# Binding a helix and its neighboring loop on a receiver domain

A protein surface that mixes hydrocarbon with charge sets its partner a double problem: the nonpolar side chains must be covered without leaving the polar groups beside them stripped of water and unpaired. The site studied here, on a response regulator receiver domain-containing protein from Pseudomonadota, was of this kind. All structures and binding effects described below were inferred by computation, and none was observed experimentally.

Target sequence: MARRVLLIEDEPNIIEAISFILSRDGWTVHTHSDGATALDRVRAHPPDLVILDAMLPGLSGFDILGELRADAGLGDLPVMMLTARGQDRDRALAMRLGATHFMTKPFSNAEILDRVRALARA

Starting minibinder, 67 residues: SEALRRFIQAALDFVRVFPVDDEDGFRDLEEFARYMGRKLGVEAFENISREEAEELLAYLRYLLRQQ

The two are predicted to dock like this:
């Protein structure tokens, strides 16, 4: 069963929290914090799912999404965008840029687990 | 102490992402607290009791209201 997730997030405590919940469900969670090198990281070891925070220093999560979708080999990779609460325009932008799904922080453990399970099968 | 401060911040960020709305959420916080207590060397939380986890949650909720 494919169970690799790449979490692209720069806040260490948020990384710890999400990695903890996913790892207990049996996911292998790799992390990357530098937006400028995120595409190279995905190319080197493609995951089954990317969880991508919209708010990163440097190259934004939206820019990274656009690069992933434009890539000849990675264009169909499942990408779930995470954003802060109250960012409805960010949902519209994420979906227009081709995000597979979009979630607003905060969320329950059940919500993220259900979504990750569904997305990584695709 | 510095380790305790880091622990509290990590737990606070955990409940910001995963609010404790039910028993399953509470168990997640309990287990996360043990994990982070071990990782950061805060022995008081490595084997946190149910009652101590309830006190932690109450304190974290207080902190969230101050922000």
């Amino acid at each position: 069963m494919a169970r690799r997730v790449l979490l692209i997030e720069d806040e260490p405590n948020i990384i710890e929290a999400i990695s903890f919940i996913l790892s207990r469900d049996g996911w292998t969670v790799h992390t990357h914090s530098d937006g400028a090198t995120a595409l190279d990281r995905v190319r080197a070891h493609p995951p089954d799912l990317v969880i991508l925070d919209a708010m990163l220093p440097g190259l934004s999560g939206f820019d990274i999404l656009g690069e992933l979708r434009a890539d000849a080999g990675l264009g169909d990779l499942p990408v779930m965008m995470l954003t802060a609460r109250g960012q409805d325009r960010d949902r519209a932008l994420a979906m227009r840029l081709g995000a597979t799904h979009f979630m607003t922080k905060p969320f329950s453990n059940a919500e993220i687990l259900d979504r990750v399970r569904a997305l990584a099968r695709a | 102490s510095e380790a305790l401060r880091r622990f509290i911040q990590a737990a606070l960020d955990f409940v910001r992402v995963f609010p404790v709305d039910d028993e399953d959420g509470f168990r997640d916080l309990e287990e996360f607290a043990r994990y982070m207590g071990r990782k950061l060397g805060v022995e008081a939380f490595e084997n946190i009791s149910r009652e101590e986890a309830e006190e932690l949650l109450a304190y974290l909720r207080y902190l969230l209201r101050q922000q």

The target's Ile14, Ala17, Ile18, Phe20 and Ile21 formed a nonpolar helical face, bordered by its Asn13, Glu16 and Arg24. Alongside ran a target loop, Pro106 to Ser108, leading into a helix at Asn109. The binder met this surface with its first two helices and the loop between them. Each step applied several substitutions to the best design so far, called the reference. Below, residues belong to the binder unless assigned to the target.

## The scaffold and the contacts with the target helix

The first step changed leucine 4 to glutamate in helix 1 and tyrosine 59 to arginine in helix 3. Neither original residue had a persistent contact with the target. Predicted affinity increased, and both substitutions entered the reference. The new side chains made no lasting contact either, so the interface did not explain the gain.

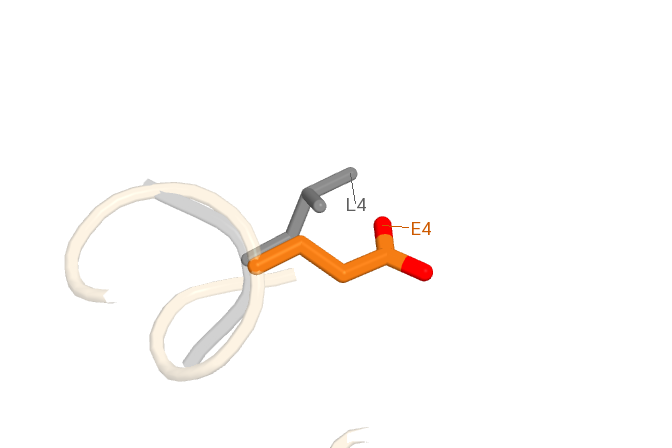
Leucine 4 to glutamate, with the old side chain gray and the new one orange; target residues, blue in close-ups, are too distant to appear here. These views use one predicted model apiece and draw its polar contacts as dashes; only those that persist from model to model count as bonds in the text.

Step 2 changed phenylalanine 14 to threonine, phenylalanine 18 to isoleucine and glutamate 31 to aspartate. Phe14, in helix 1, lay against target Ala17 and Ile21. Phe18 reached from the loop to target Ala17, Ile18, Ile21, Phe107, Ser108, Asn109 and Ile112, while Glu31, in helix 2, touched target Phe20 and formed a salt bridge with target Arg24. The variant ranked far worse and could not be placed reliably on the target. Smaller, branched side chains probably could not cover the surface that the rings had, although shortening the acid may also have mattered.

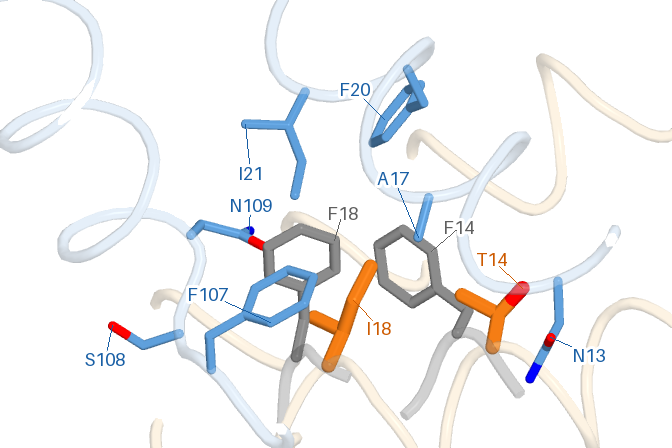
Phenylalanine 18 to isoleucine and phenylalanine 14 to threonine, with target Ala17, Ile21 and Phe107.

Step 3 combined glutamine 9 to glutamate, valine 15 to leucine, glutamate 30 to arginine and tyrosine 35 to leucine. Tyr35, in helix 2, rested on target Glu16 and Phe20 and hydrogen-bonded to the former. Of the others, only Gln9 grazed the target, at Asn13. The combination was computed to be strongly unfavorable. Leu35 still met target Phe20 but had no hydroxyl for target Glu16, against which Lys39 also stopped packing. Phe32 gained target Ala17, while Arg27 approached the like-charged target Arg24. The lost hydrogen bond and the repulsion were both plausible costs.

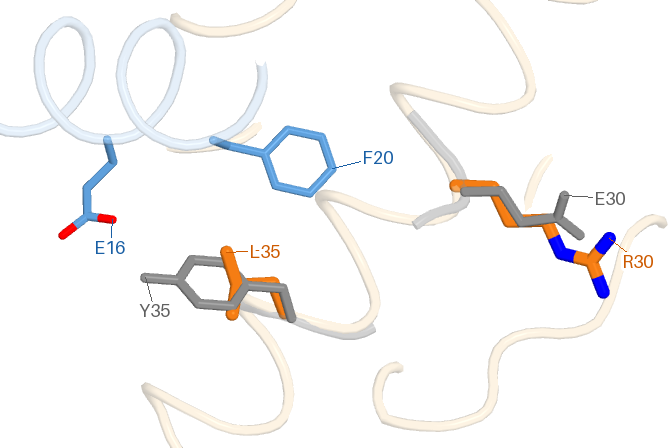
Tyrosine 35 to leucine and glutamate 30 to arginine, with target Glu16 and Phe20.

## The binder loop and its flanking helices

Step 4 changed proline 19 to lysine, glutamate 30 to glutamine and leucine 40 to tyrosine. Pro19, in the loop, sat against target Pro106, whereas the two helix 2 residues had no regular partner on the target. This design was a better predicted binder and became the reference. Lys19 retained target Pro106 and added packing and a backbone-to-backbone hydrogen bond with target Phe107. Proline lacks an amide hydrogen, so replacing it may have supplied a missing donor, though this substitution was not tested alone. Elsewhere, Tyr40 brushed target Asn13, Val17 gained target Ile18 and Phe32 gained target Ala17, while Phe18 lost target Ser108 and Ile112.

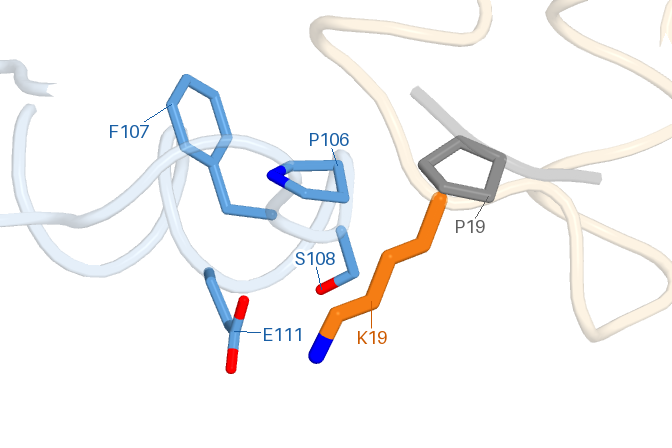
Proline 19 to lysine, beside target Pro106, Phe107, Ser108 and Glu111.

In step 5, the substitutions were phenylalanine 14 to asparagine, valine 15 to phenylalanine and phenylalanine 18 to serine. Both original rings covered target Ala17 and Ile21, and Val15 skimmed target Pro106. Predicted affinity decreased sharply. No dependable binding geometry emerged, suggesting that small polar groups suited this nonpolar patch poorly and that a ring at position 15 could not compensate.

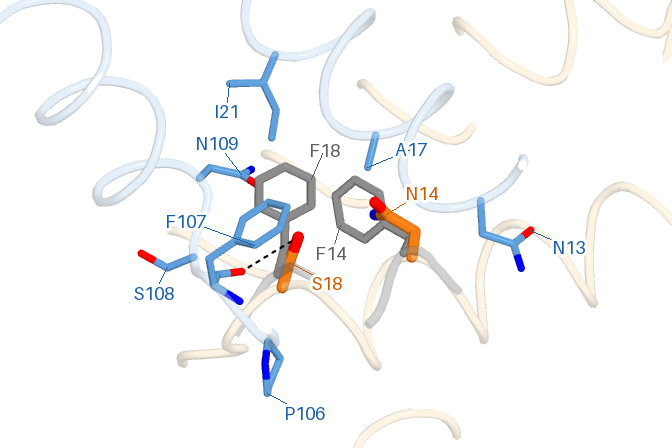
Phenylalanine 18 to serine and phenylalanine 14 to asparagine, with target Ala17, Ile21 and Phe107.

Step 6 changed alanine 10, lysine 19 and glutamate 31 each to tyrosine, and phenylalanine 32 to isoleucine. Ala10 had marginal contact with target Asn13, Lys19 held the target loop, Glu31 paired with target Arg24, and Phe32 spanned target Glu16, Ala17 and Phe20. The set was predicted to destabilize the complex greatly. The binder's position became uncertain, so added bulk, a lost charge pair and a missing ring all remained possible causes.

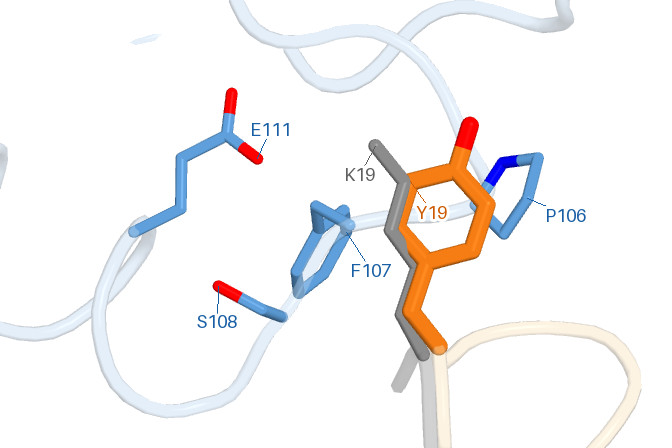
Lysine 19 to tyrosine, with target Pro106, Phe107 and Glu111.

Step 7 introduced alanine 10 to threonine, arginine 16 to methionine and aspartate 24 to tyrosine. The original residues lightly touched the target, at Asn13, at Lys105 and Pro106, and at Asn109, respectively. The result was a much poorer predicted binder, with no trustworthy model of the complex. Such faint contacts did not account for so large a loss.

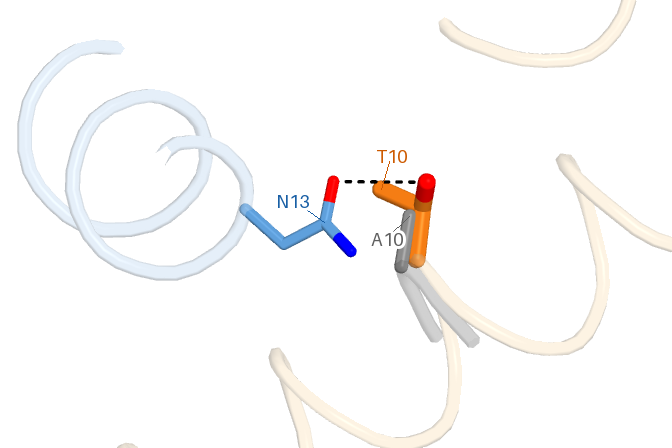
Alanine 10 to threonine, next to target Asn13.

Step 8 paired lysine 19 to glutamate with tyrosine 35 to tryptophan, replacing residues that hydrogen-bonded to target Phe107 and Glu16, respectively. The pair ranked far below the reference. Glu19 kept the backbone bond but no longer packed against target Pro106 and Phe107, and Trp35 touched target Glu16 and Phe20 without a hydrogen bond. An acid at position 19 may have been disfavored near target Glu111, and the indole apparently could not stand in for the phenolic hydroxyl.

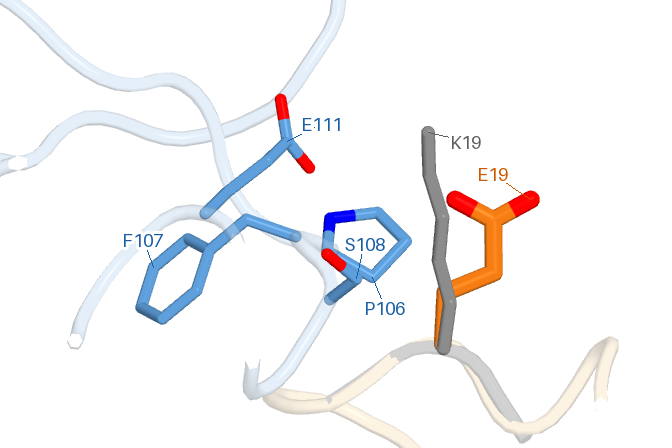
Lysine 19 to glutamate, with target Pro106, Phe107 and Glu111.

## The polar rim and the adjoining nonpolar patch

Step 9 changed alanine 11 to methionine, aspartate 24 to serine, phenylalanine 26 to leucine and leucine 64 to isoleucine. None had a firm contact, although Asp24, early in helix 2, just reached target Asn109. The substitutions were computed to be favorable, and all four were carried forward. Ser24 hydrogen-bonded to target Asn109, while the others still had no sustained contact. A small hydroxyl fitting against that amide was a reasonable explanation, but effects within the binder's fold could not be excluded.

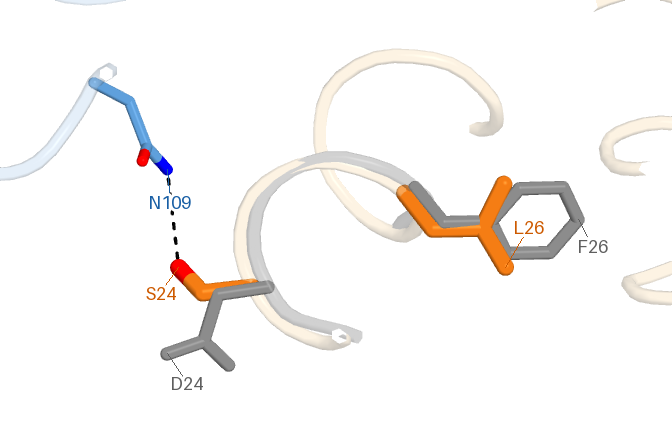
Aspartate 24 to serine and phenylalanine 26 to leucine, with target Asn109.

Step 10 comprised alanine 10 to methionine, phenylalanine 14 to threonine, phenylalanine 18 to arginine and glutamate 31 to lysine. Ala10 bordered target Asn13, the rings covered the nonpolar patch, and Glu31 leaned on target Phe20 and Arg24. A large decrease in predicted affinity followed, and the binding mode was unresolved. In the earlier arrangement, Arg18 would have brought a charge into nonpolar surroundings and Lys31 would have faced target Arg24, both likely penalties.

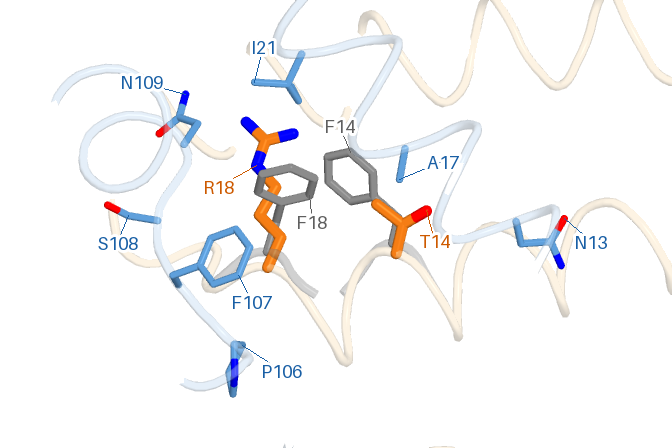
Phenylalanine 18 to arginine and phenylalanine 14 to threonine, laid onto the earlier design's pose beside target Ala17, Ile21 and Phe107.

Step 11 changed lysine 19 back to proline and tyrosine 35 to leucine, again altering the partners of target Phe107 and Glu16. The variant ranked worse. Pro19 touched only target Pro106, and Leu35 only target Phe20. Phe14 gained target Phe20 and Phe18 recovered target Ser108 and Ile112, while Val17 lost target Ile18. The rearranged packing seemingly did not repay the loss of the hydrogen bonds.

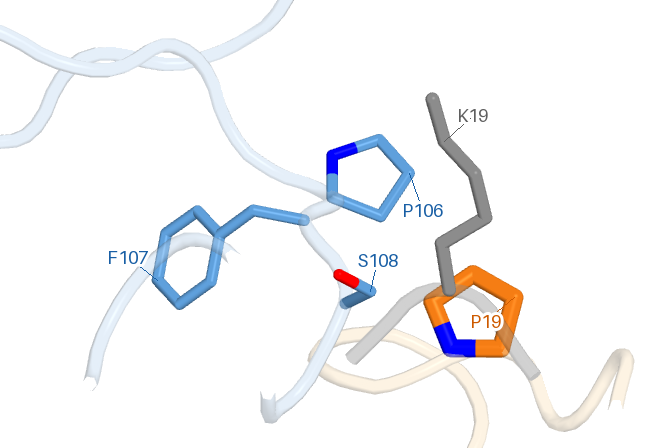
Lysine 19 to proline, with target Pro106, Phe107 and Ser108.

Step 12 brought together glutamine 9 to arginine, serine 24 to aspartate and leucine 29 to methionine. Gln9 grazed target Asn13, Ser24 bonded to target Asn109, and Leu29 had no consistent contact. These substitutions were predicted to destabilize the complex. Arg9 remained marginal and Met29 uninvolved, but Asp24 lost the hydrogen bond, consistent with a preference for serine there. Asp13 also drew near the like-charged target Glu11, and Glu31 stopped packing against target Arg24, so the cost may have been shared.

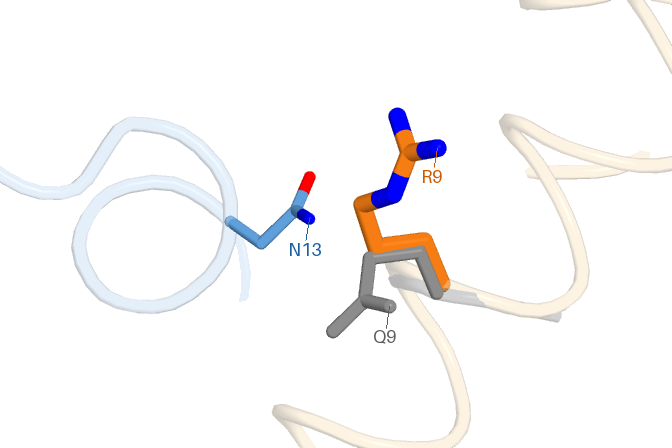
Glutamine 9 to arginine, next to target Asn13.

## Contacts across the target's helix and loop

Step 13 changed phenylalanine 18 to tyrosine and glycine 25 to threonine. Phe18 bridged the target's helix and loop, and Gly25 lay at the edge of target Asn109. Predicted affinity decreased steeply. Tyr18 kept target Ile21 and Asn109 but lost target Ala17, Ile18 and Phe107. Thr25 only brushed target Asn109, and the Ser24 hydrogen bond disappeared. The nonpolar site may have tolerated a hydroxyl poorly, or threonine may have disturbed the start of helix 2.

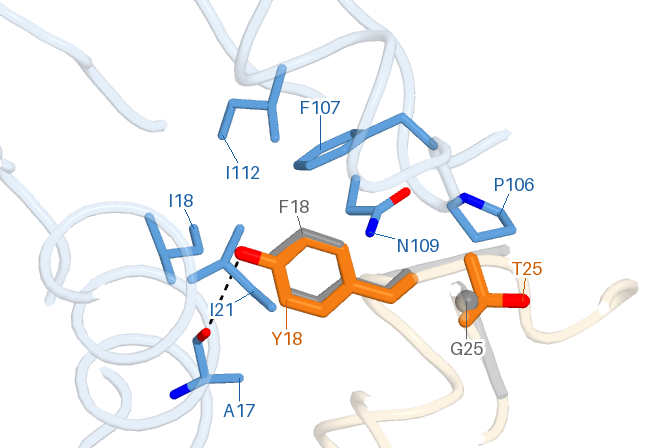
Phenylalanine 18 to tyrosine and glycine 25 to threonine, among target Ala17, Ile18, Ile21, Phe107 and Asn109.

Step 14 combined valine 17 to methionine, lysine 19 to methionine, serine 24 to alanine and tyrosine 35 to valine. Val17 nestled against target Ile14, Ile18 and Phe107 and, like Lys19, bonded to the backbone of target Phe107. Ser24 and Tyr35 bonded to target Asn109 and Glu16. The design ranked much worse. Both methionines preserved the existing contacts, and Met17 added target Ala17, but Ala24 lost its contact and Val35 kept only target Phe20. Removal of the hydroxyls was the most evident candidate cause.

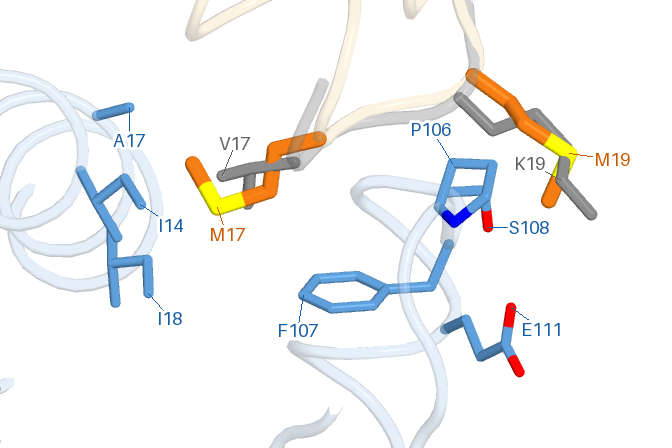
Valine 17 to methionine and lysine 19 to methionine, with target Ile14, Ala17, Ile18, Pro106 and Phe107.

Step 15 changed lysine 19 to tryptophan, against target Pro106 and Phe107, and glycine 25 to glutamine, at the margin of target Asn109. The pair was computed to be highly unfavorable. Trp19 retained target Pro106 and the backbone bond but lost its packing with target Phe107, and Gln25 skimmed target Ser108 and Asn109. Although Glu31 gained a salt bridge to target Arg24, Ser24 lost its hydrogen bond and Tyr35 its packing with target Glu16. Both replacements of Gly25 thus coincided with loss of the Ser24 bond, suggesting that glycine helped to position its neighbor.

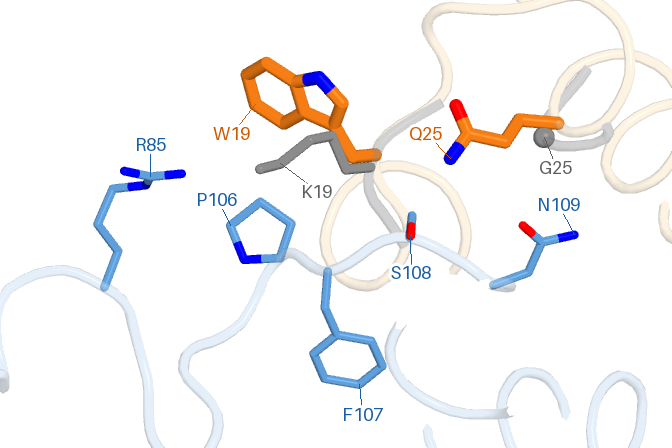
Lysine 19 to tryptophan and glycine 25 to glutamine, with target Arg85, Pro106, Phe107, Ser108 and Asn109.

Step 16 changed aspartate 13 to leucine, phenylalanine 14 to alanine and glutamate 31 to alanine. Asp13 hydrogen-bonded to target Asn13, Phe14 covered target Ala17 and Ile21, and Glu31 met target Phe20 and Arg24. This was a far poorer predicted binder, with no well-defined placement. Leucine's side chain cannot hydrogen-bond and alanine covers little surface, so polar and nonpolar contacts probably suffered together.

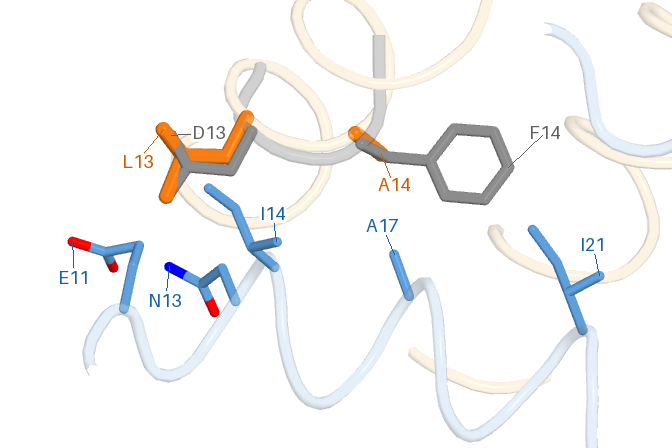
Aspartate 13 to leucine and phenylalanine 14 to alanine, with target Glu11, Asn13, Ala17 and Ile21.

## The interface as a whole

The best design was the reference established in step 9, which ranked far better than the start. It carried Glu4 and Arg59 from step 1, Lys19, Gln30 and Tyr40 from step 4, and Met11, Ser24, Leu26 and Ile64 from step 9, and its interface was modelled with confidence.

Final sequence: SEAERRFIQAMLDFVRVFKVDDESGLRDLQEFARYMGRKYGVEAFENISREEAEELLARLRYLIRQQ

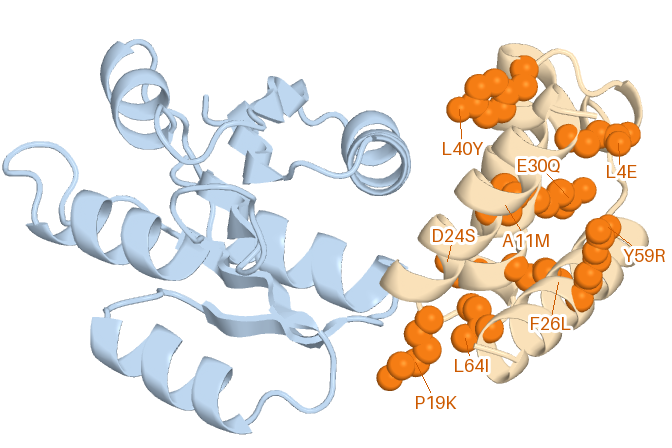
The final complex, with the target pale blue, the binder pale orange and side chains that differ from the start as orange spheres.

Because no substitution was tested alone, preferences at single positions remained inferences. The predictions favored phenylalanines at binder positions 14 and 18 over the patch around target Ala17 and Ile21, flanked by nonpolar Val17 and Phe32. They also favored backbone hydrogen bonds from positions 17 and 19 to target Phe107, with lysine at 19 lying along the target loop. At the rim, the preferred design matched Tyr35 and Lys39 to target Glu16, with Met36 packed alongside. It also set Asp13 against target Asn13, Ser24 and Asp28 against target Asn109, and the acids Asp28 and Glu31 beside target Arg24.

The predictions disfavored designs that shrank the central phenylalanines or made them polar, removed the hydroxyl at 24 or 35, enlarged Gly25, or put proline, an acid or a bulky ring at 19. Added nonpolar contact did not rescue variants that gave up hydrogen bonds at the rim.